The target was the acyl carrier protein of the oxytetracycline polyketide synthase from Actinomycetes, a small helical protein that holds the growing polyketide chain.

Target sequence: MTTRELLSLDDLRRILREAAGDDDTVDIDGDILDTPFVELGFDSLAILETVSRVSREFSVALPDEVVERCDTPRAFLEDVNRTLTGV

The site combined the target's N-terminal loop with neighboring helical surfaces, a mixture of charged and hydrophobic side chains. The binder was a 125-residue nanobody, numbered sequentially along its chain rather than by an antibody scheme.

Starting design: QVQLVESGGGSVQAGGSLRLSCAASGRTFSLLVMAWFRQAPGKERENVAVILFDIDSTYYAESVKGRFTISRDNAKNTVYLQMNSLKPEDTAVYYCAADEPSGRGSVSLDNLKYWGQGTQVTVSS

The two are predicted to dock like this:
């Protein structure tokens, strides 16, 4: 199935929680769009796991460089959705 | 229920500009995405531009990048398509479409729920 689905902020919240595993202290329900992932409590490994989950769920190839260039949820959403809507 | 009404279509010479509008009405509070599609005679309908409301991000087909701009009126559920440097190959019926998030929070561009009636754009050489 090759359905073009777009990642919303609520999708990202869900996936970040899944990537955080059993860490219930991570608070991502608020206004997180412009807060760096590091300040939200996510290290590079957790963000790589997030990229992996997005790749699988949305059937999109995302290079590991996404971690380096997307410091915030806003940057991540824009980068991923540009890939999902691109040629 | 959501209703979409396009306006602003018409005829223009190559190199000209047009601005399309899509006004959404009804139960619009849950809409996540609005998009423009077009269909030329004898061709399949294609996505032209997309705007996501949760972060106001925009995306464009390669054939229109740099020439078309999708935008949103912050006070209303109205989106626009500013079409500059028009070419004869832009001739098509342009449709506005919209959808709500799925139960998973995503939206599919291949299966949008709400569609307008279309507005004709004709670009003559």
């Amino acid at each position: 199935m090759t359905t073009r689905e777009l990642l919303s902020l609520d999708d990202l919240r869900r996936i970040l929680r899944e990537a955080a595993g059993d860490d219930d202290t991570v608070d991502i329900d608020g206004d997180i769009l412009d807060t760096p992932f590091v300040e939200l409590g996510f290290d590079s490994l957790a963000i790589l796991e997030t990229v992996s989950r997005v790749s699988r769920e949305f059937s999109v190839a995302l290079p590991d460089e996404v971690v380096e260039r997307c410091d915030t949820p806003r940057a991540f959403l824009e980068d991923v959705n540009r890939t999902l809507t691109g040629v | 229920q959501v209703q979409l009404v396009e306006s602003g279509g018409g005829s223009v010479q190559a190199g000209g500009s047009l601005r399309l509008s899509c006004a959404a009405s009804g139960r619009t509070f849950s809409l996540l995405v609005m998009a423009w599609f077009r269909q030329a005679p004898g061709k399949e309908r294609e996505n032209v531009a997309v705007i996501l409301f949760d972060i106001d991000s925009t995306y464009y087909a390669e054939s229109v990048k740099g020439r078309f701009t999708i935008s949103r009126d912050n006070a209303k559920n109205t989106v626009y398509l500013q079409m500059n440097s028009l070419k004869p190959e832009d001739t098509a019926v342009y449709y506005c479409a919209a959808d709500e998030p799925s139960g998973r929070g995503s939206v599919s561009l291949d299966n949008l729920k709400y569609w307008g009636q279309g507005t004709q754009v004709t670009v003559s050489s």

All structures were computed, so every effect on binding is a prediction, not a measurement. Each mutant was built on the best design so far, called the baseline, and compared with it.

## Mutant 1: L32F, S106R, S108N

Combining L32F in CDR1 with S106R and S108N in CDR3 gave a better predicted binder. Phe32 kept leucine's contact with target Ser8 and also reached Leu6. Ser106 had hydrogen-bonded to target Glu5 and, through its backbone, Asp11. The longer, positive Arg106 formed salt bridges with Glu5 and Glu57 and still touched Phe58, although it lay near the target's like-charged Arg14. Asn108 rested against Glu5, which serine had only grazed.

Elsewhere, binder Tyr59 gained a hydrogen bond to the target's Glu78 backbone, while binder Arg104 lost its salt bridge to Glu57. No edit could be credited alone, and all three entered the baseline.

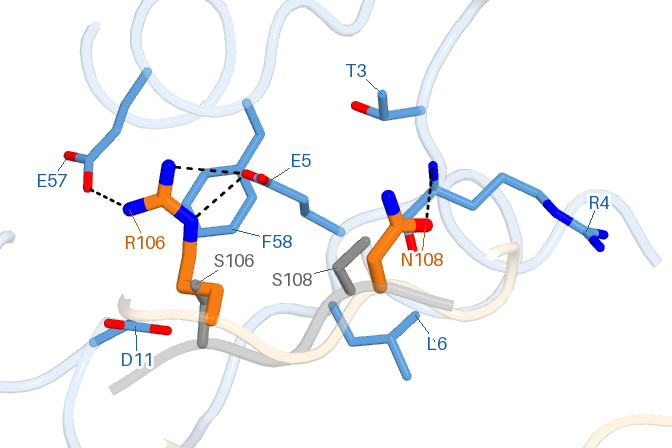
S106R and S108N near target Glu5, Glu57 and Phe58, with old side chains gray, new ones orange and target residues blue. Each close-up shows one of several predicted models, with close polar atoms joined by dashes; the text goes by what most predictions agree on, which may be fewer bonds.

## Mutant 2: L52I, S57A

With L52I and S57A in CDR2, predicted affinity increased. Leu52 had touched target Asn81, whereas Ile52, branched closer to the backbone, reached Leu6 as well. Binder Val33 and Leu109 also gained contact with Leu6, suggesting a snugger hydrophobic cluster. Ala57, like serine, only brushed target Glu78. Both edits were kept.

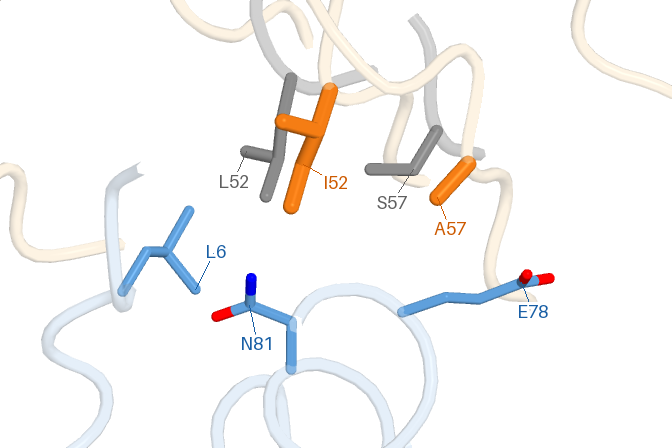
L52I and S57A with target Leu6, Glu78 and Asn81.

## Mutant 3: R106Q, D110Y

The CDR3 pair R106Q and D110Y ranked far worse. Neutral Gln106 hydrogen-bonded to target Glu57 but could not reproduce arginine's salt bridges. Tyr110 likewise replaced aspartate's salt bridge to target Arg4 with a hydrogen bond, and neighboring Asn108 and Leu109 lost contacts. Weaker charge pairing was a plausible cause, though the edits were not separated. Neither was kept.

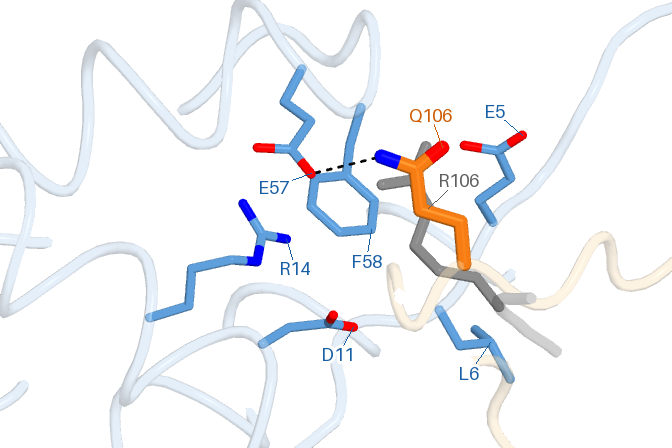
R106Q among target Glu5, Asp11, Arg14, Glu57 and Phe58.

## Mutant 4: M34V

M34V, in CDR1, left predicted affinity essentially unchanged. Neither methionine nor the smaller valine made lasting contact with the target, consistent with the neutral result. The baseline retained Met34.

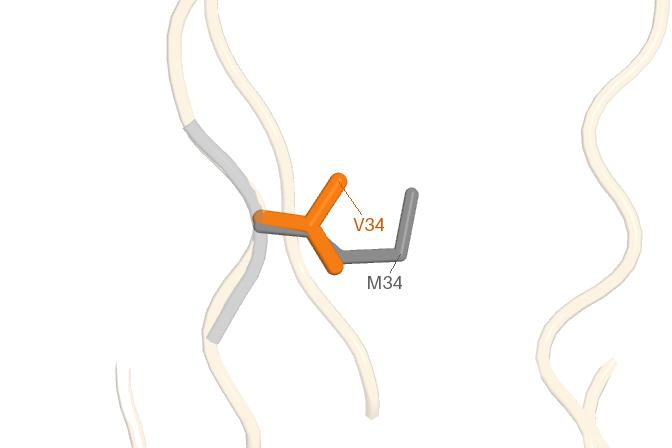
M34V, with no target residue close enough to draw.

## Mutant 5: F53L

The CDR2 edit F53L ranked about level with the baseline. Neither side chain engaged the target consistently. Adjacent Ile52 lost its contact with target Leu6, apparently at little cost. Phe53 stayed.

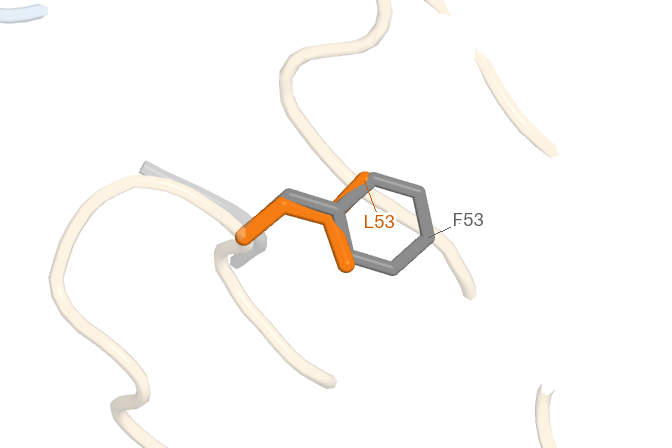
F53L, with no target residue within drawing range.

## Mutant 6: P101L

P101L, in CDR3, was predicted to stabilize the complex. Proline had made no persistent contact, whereas leucine extended to target Ser8. The added packing probably helped, and removing proline's backbone constraint may also have let the loop settle. Leu101 joined the baseline.

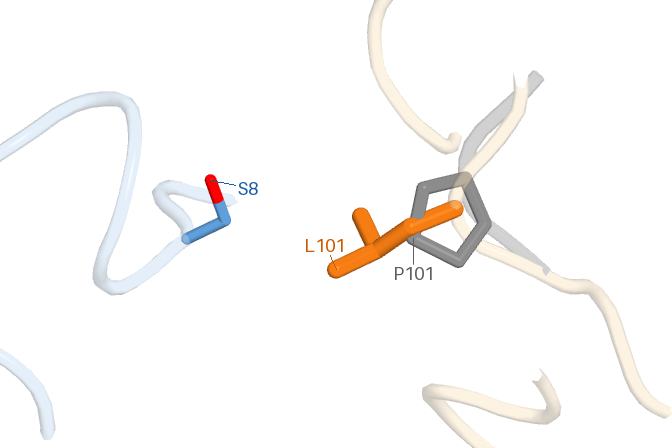
P101L beside target Ser8.

## Mutant 7: A57T, N108V

A57T in CDR2, together with N108V in CDR3, produced a much poorer predicted binder. Thr57 added a hydrogen bond to target Glu78, which alanine had by now been resting against. Nonpolar Val108, however, scarcely reached Glu5, where asparagine had sat. The binder's framework residue Asn47 also lost its contacts with target Arg4 and Val87. A new hydrogen bond thus did not guarantee a better ranking, and both edits were dropped.

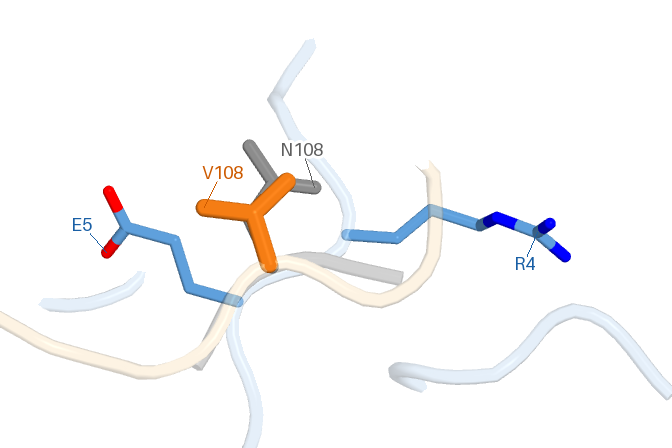
N108V near target Arg4 and Glu5.

## Mutant 8: I52L, S102N

The mutant carrying I52L in CDR2 and S102N in CDR3 was predicted to bind more weakly. Leu52 touched target Leu6 and Asn81 just as isoleucine had, and position 102 stayed clear of the target. Other changes were mixed: binder Arg106 gained a salt bridge to Asp11, while Val33 lost Leu6 and Asn47 lost its hydrogen bond to Arg4. The contacts offered no clear explanation, and the baseline stood.

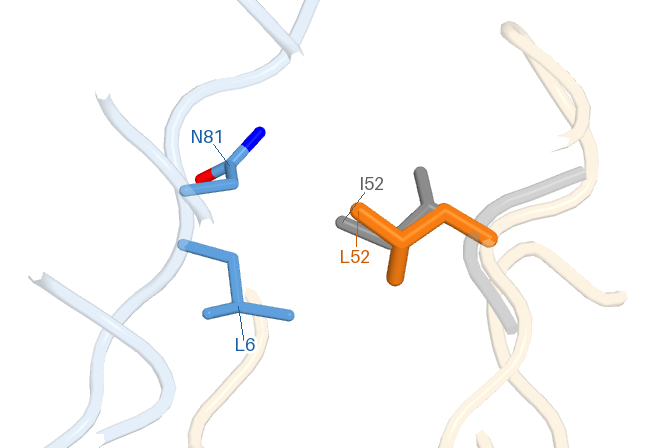
I52L with target Leu6 and Asn81.

## Mutant 9: Y59S, D110E

Predicted affinity decreased sharply with Y59S in CDR2 and D110E in CDR3. No reliable binding arrangement emerged, so the new contacts were unknown. Tyr59 had lain across target Asn81, Arg82 and Thr85 and hydrogen-bonded to the Glu78 backbone, a span serine could hardly cover. Glu110 preserved the charge that had paired with target Arg4, making tyrosine's removal the likelier, though unproven, cause. Neither edit was retained.

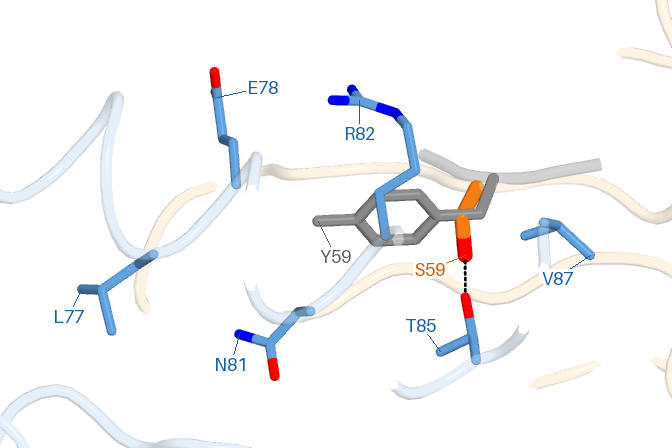
Y59S with target Glu78, Asn81, Arg82 and Thr85.

## Mutant 10: D54T, D110N

When D54T in CDR2 was paired with D110N in CDR3, the design was predicted to bind more tightly. Position 54 stayed at the fringe, near target Leu33 and Arg74, while neighboring Ile55 gained contact with Arg74. Asn110 still lay against target Arg4, with a hydrogen bond replacing the salt bridge, so that ion pair appeared dispensable. Shedding negative charge may have suited this acidic target, although neither edit was tested alone. Both were carried forward.

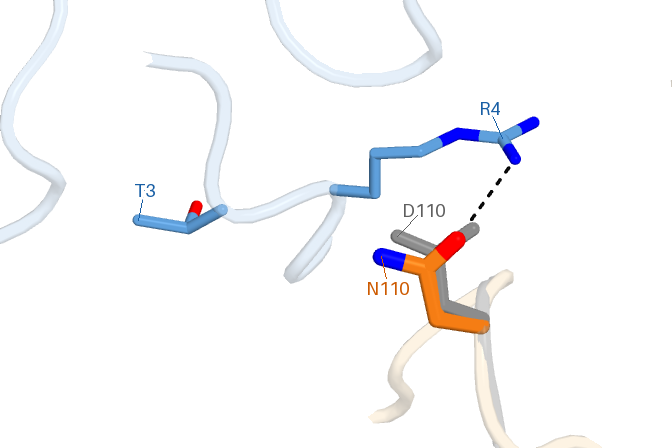
D110N beside target Thr3 and Arg4.

## Mutant 11: Y59K

On its own, Y59K in CDR2 ranked far worse. The complex could not be modeled with confidence. Lysine offered length and charge, but no flat ring to lay over target Asn81, Arg82 and Thr85, and it might have been repelled by Arg82. This single edit isolated the importance of Tyr59, which remained in the baseline.

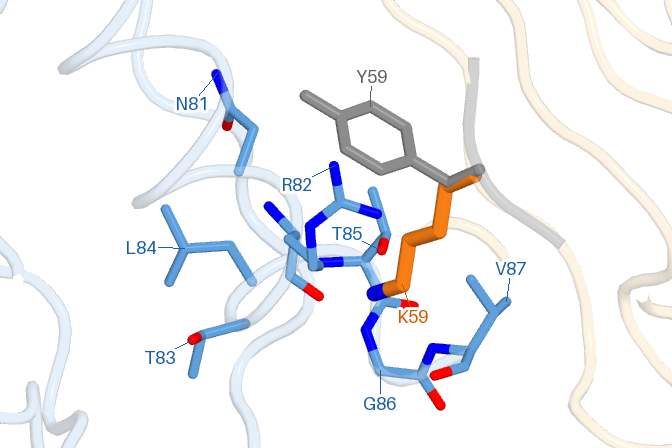
Y59K laid onto the baseline pose, near target Asn81, Arg82 and Thr85.

## Mutant 12: N108D

N108D, in CDR3, was predicted to destabilize the complex. Aspartate touched target Glu5 as asparagine had, but now placed one negative charge beside another. Because the two side chains are nearly identical in shape, repulsion was the natural inference. Asn108 was retained.

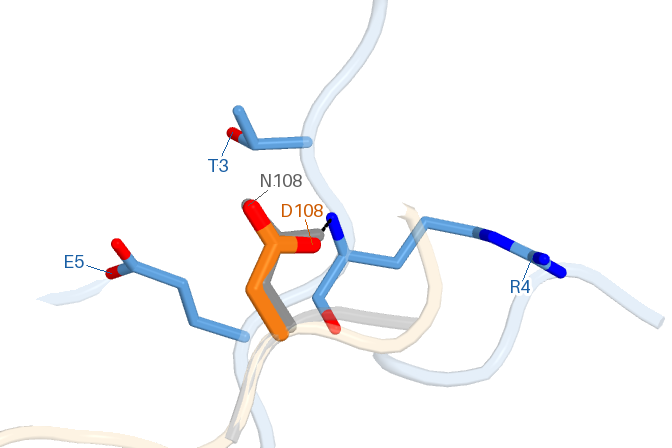
N108D with target Thr3, Arg4 and Glu5.

## Mutant 13: R106Y

The CDR3 edit R106Y made a far poorer predicted binder. Its placement on the target was uncertain. Arg106 had touched target Phe58 while forming salt bridges with Glu5 and Glu57. Tyrosine might in principle have suited the aromatic neighbor, but it had no positive charge for the glutamates. The edit was discarded.

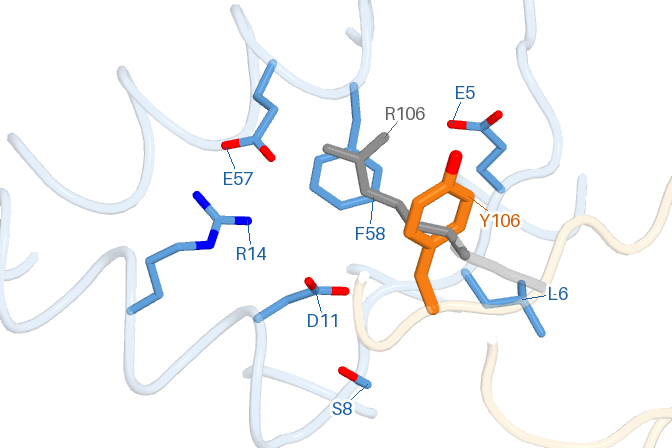
R106Y overlaid on the baseline pose, among target Glu5, Arg14, Glu57 and Phe58.

## Mutant 14: N108Y

With N108Y in CDR3, predicted affinity decreased greatly. The ring spread over target Thr3, Arg4 and Glu5, where asparagine had touched only Glu5. Yet binder Asn110 lost its hydrogen bond to Arg4, Arg106 lost Phe58, and Ile52 lost Leu6. The extra bulk seemed to unsettle the surrounding interface, and the baseline kept asparagine.

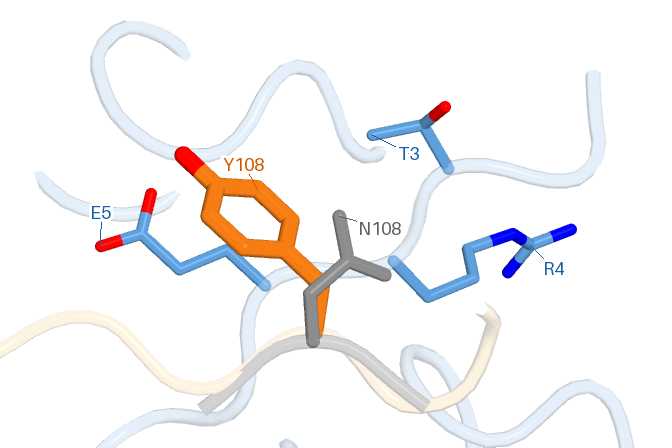
N108Y against target Thr3, Arg4 and Glu5.

## Mutant 15: D56S, Y59R

Together, the CDR2 edits D56S and Y59R were predicted to destabilize the complex severely. No dependable pose was found. Asp56 had only skimmed target Arg74, whereas Tyr59 had covered the helix around Asn81 and Arg82. Given the lysine result, losing the ring was probably the larger problem. Both edits were set aside.

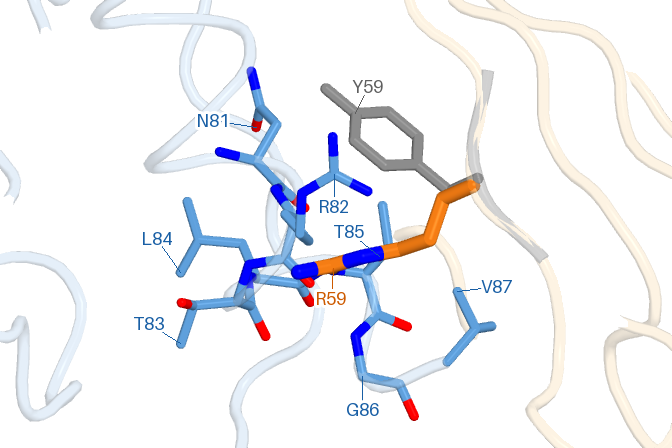
Y59R placed on the baseline pose, near target Asn81, Arg82 and Thr85.

## Mutant 16: R106E

R106E reversed a charge in CDR3 and ranked far below the baseline. The model gave no trustworthy arrangement. Glutamate might have paired with target Arg14, but it would also have faced Glu5 and Glu57, arginine's former partners. As with glutamine and tyrosine, losing the positive charge was the likely problem, so Arg106 stayed.

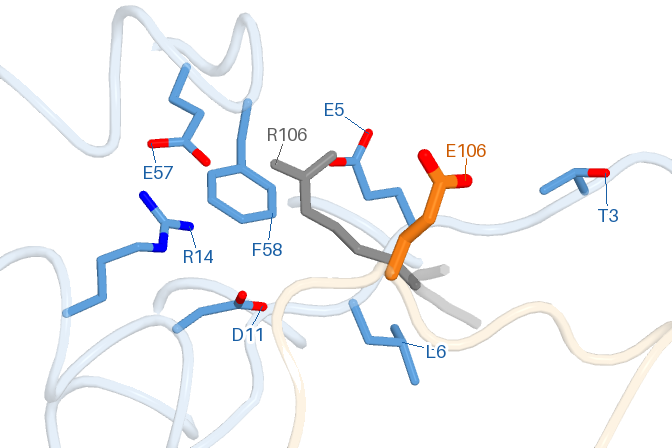
R106E amid target Glu5, Asp11, Arg14 and Glu57.

## Mutant 17: I52S, Y59Q

A design with I52S and Y59Q, both in CDR2, was predicted to bind much more weakly. Its pose was too uncertain to assign contacts. Serine lacked the hydrophobic bulk that Ile52 had set against target Leu6 and Asn81, and glutamine lacked the ring that had covered Asn81, Arg82 and Thr85. Either loss could have contributed, and neither edit was adopted.

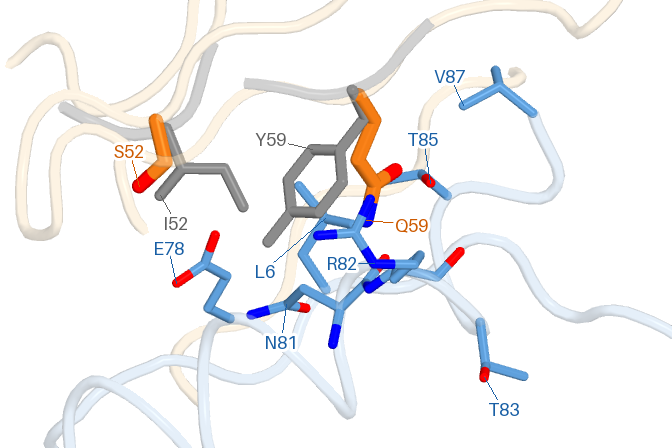
I52S and Y59Q laid onto the baseline pose, with target Leu6, Glu78, Asn81 and Arg82.

## Mutant 18: F32W, R106Y

F32W in CDR1 plus R106Y in CDR3 ranked far worse. The binder could not be placed reliably. Phe32 had fitted against target Leu6 and Ser8, and Arg106 had paired with Glu5 and Glu57. Since R106Y alone had a similar effect, little could be inferred about tryptophan except that it offered no rescue. The baseline was unchanged.

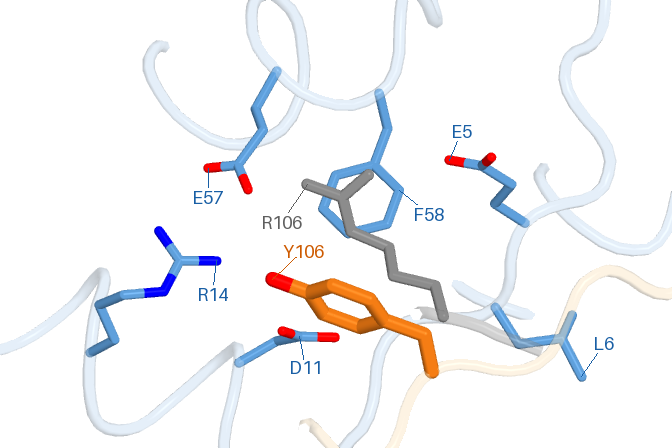
R106Y superimposed on the baseline pose, near target Glu5, Glu57 and Phe58.

## The resulting design

The best design was mutant 10, carrying L32F, L52I, D54T, S57A, P101L, S106R, S108N and D110N. It was a far better predicted binder than the starting design, and its interface was modeled with confidence.

Final sequence: QVQLVESGGGSVQAGGSLRLSCAASGRTFSLFVMAWFRQAPGKERENVAVIIFTIDATYYAESVKGRFTISRDNAKNTVYLQMNSLKPEDTAVYYCAADELSGRGRVNLNNLKYWGQGTQVTVSS

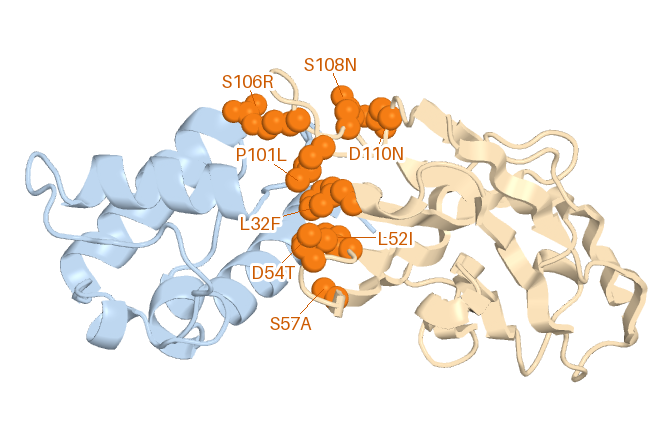
The whole complex, with the target pale blue, the binder pale orange and side chains differing from the start as orange spheres.

## What this target wanted

The predictions favored two anchors on the binder: a long, positive Arg106 reaching target Glu5 and Glu57, and an aromatic Tyr59 covering Asn81, Arg82 and Thr85 while hydrogen-bonding to the Glu78 backbone. Every mutant replacing either ranked far worse.

Around target Leu6 and Ser8, they favored hydrophobic side chains, supplied by Phe32, Val33, Ile52 and Leu101. Binder Ile55 and Ala57 lined the helix bearing Glu78, while Val107 and Leu109 formed backbone hydrogen bonds with target Leu6 and Arg4. Beside this N-terminal stretch, compact, neutral polar residues fared well: Asn108 against Glu5 and Asn110 against Arg4.

The predictions argued against negative charge at binder positions 106 and 108, a bulky ring at 108, and any added contact that came at the expense of its neighbors.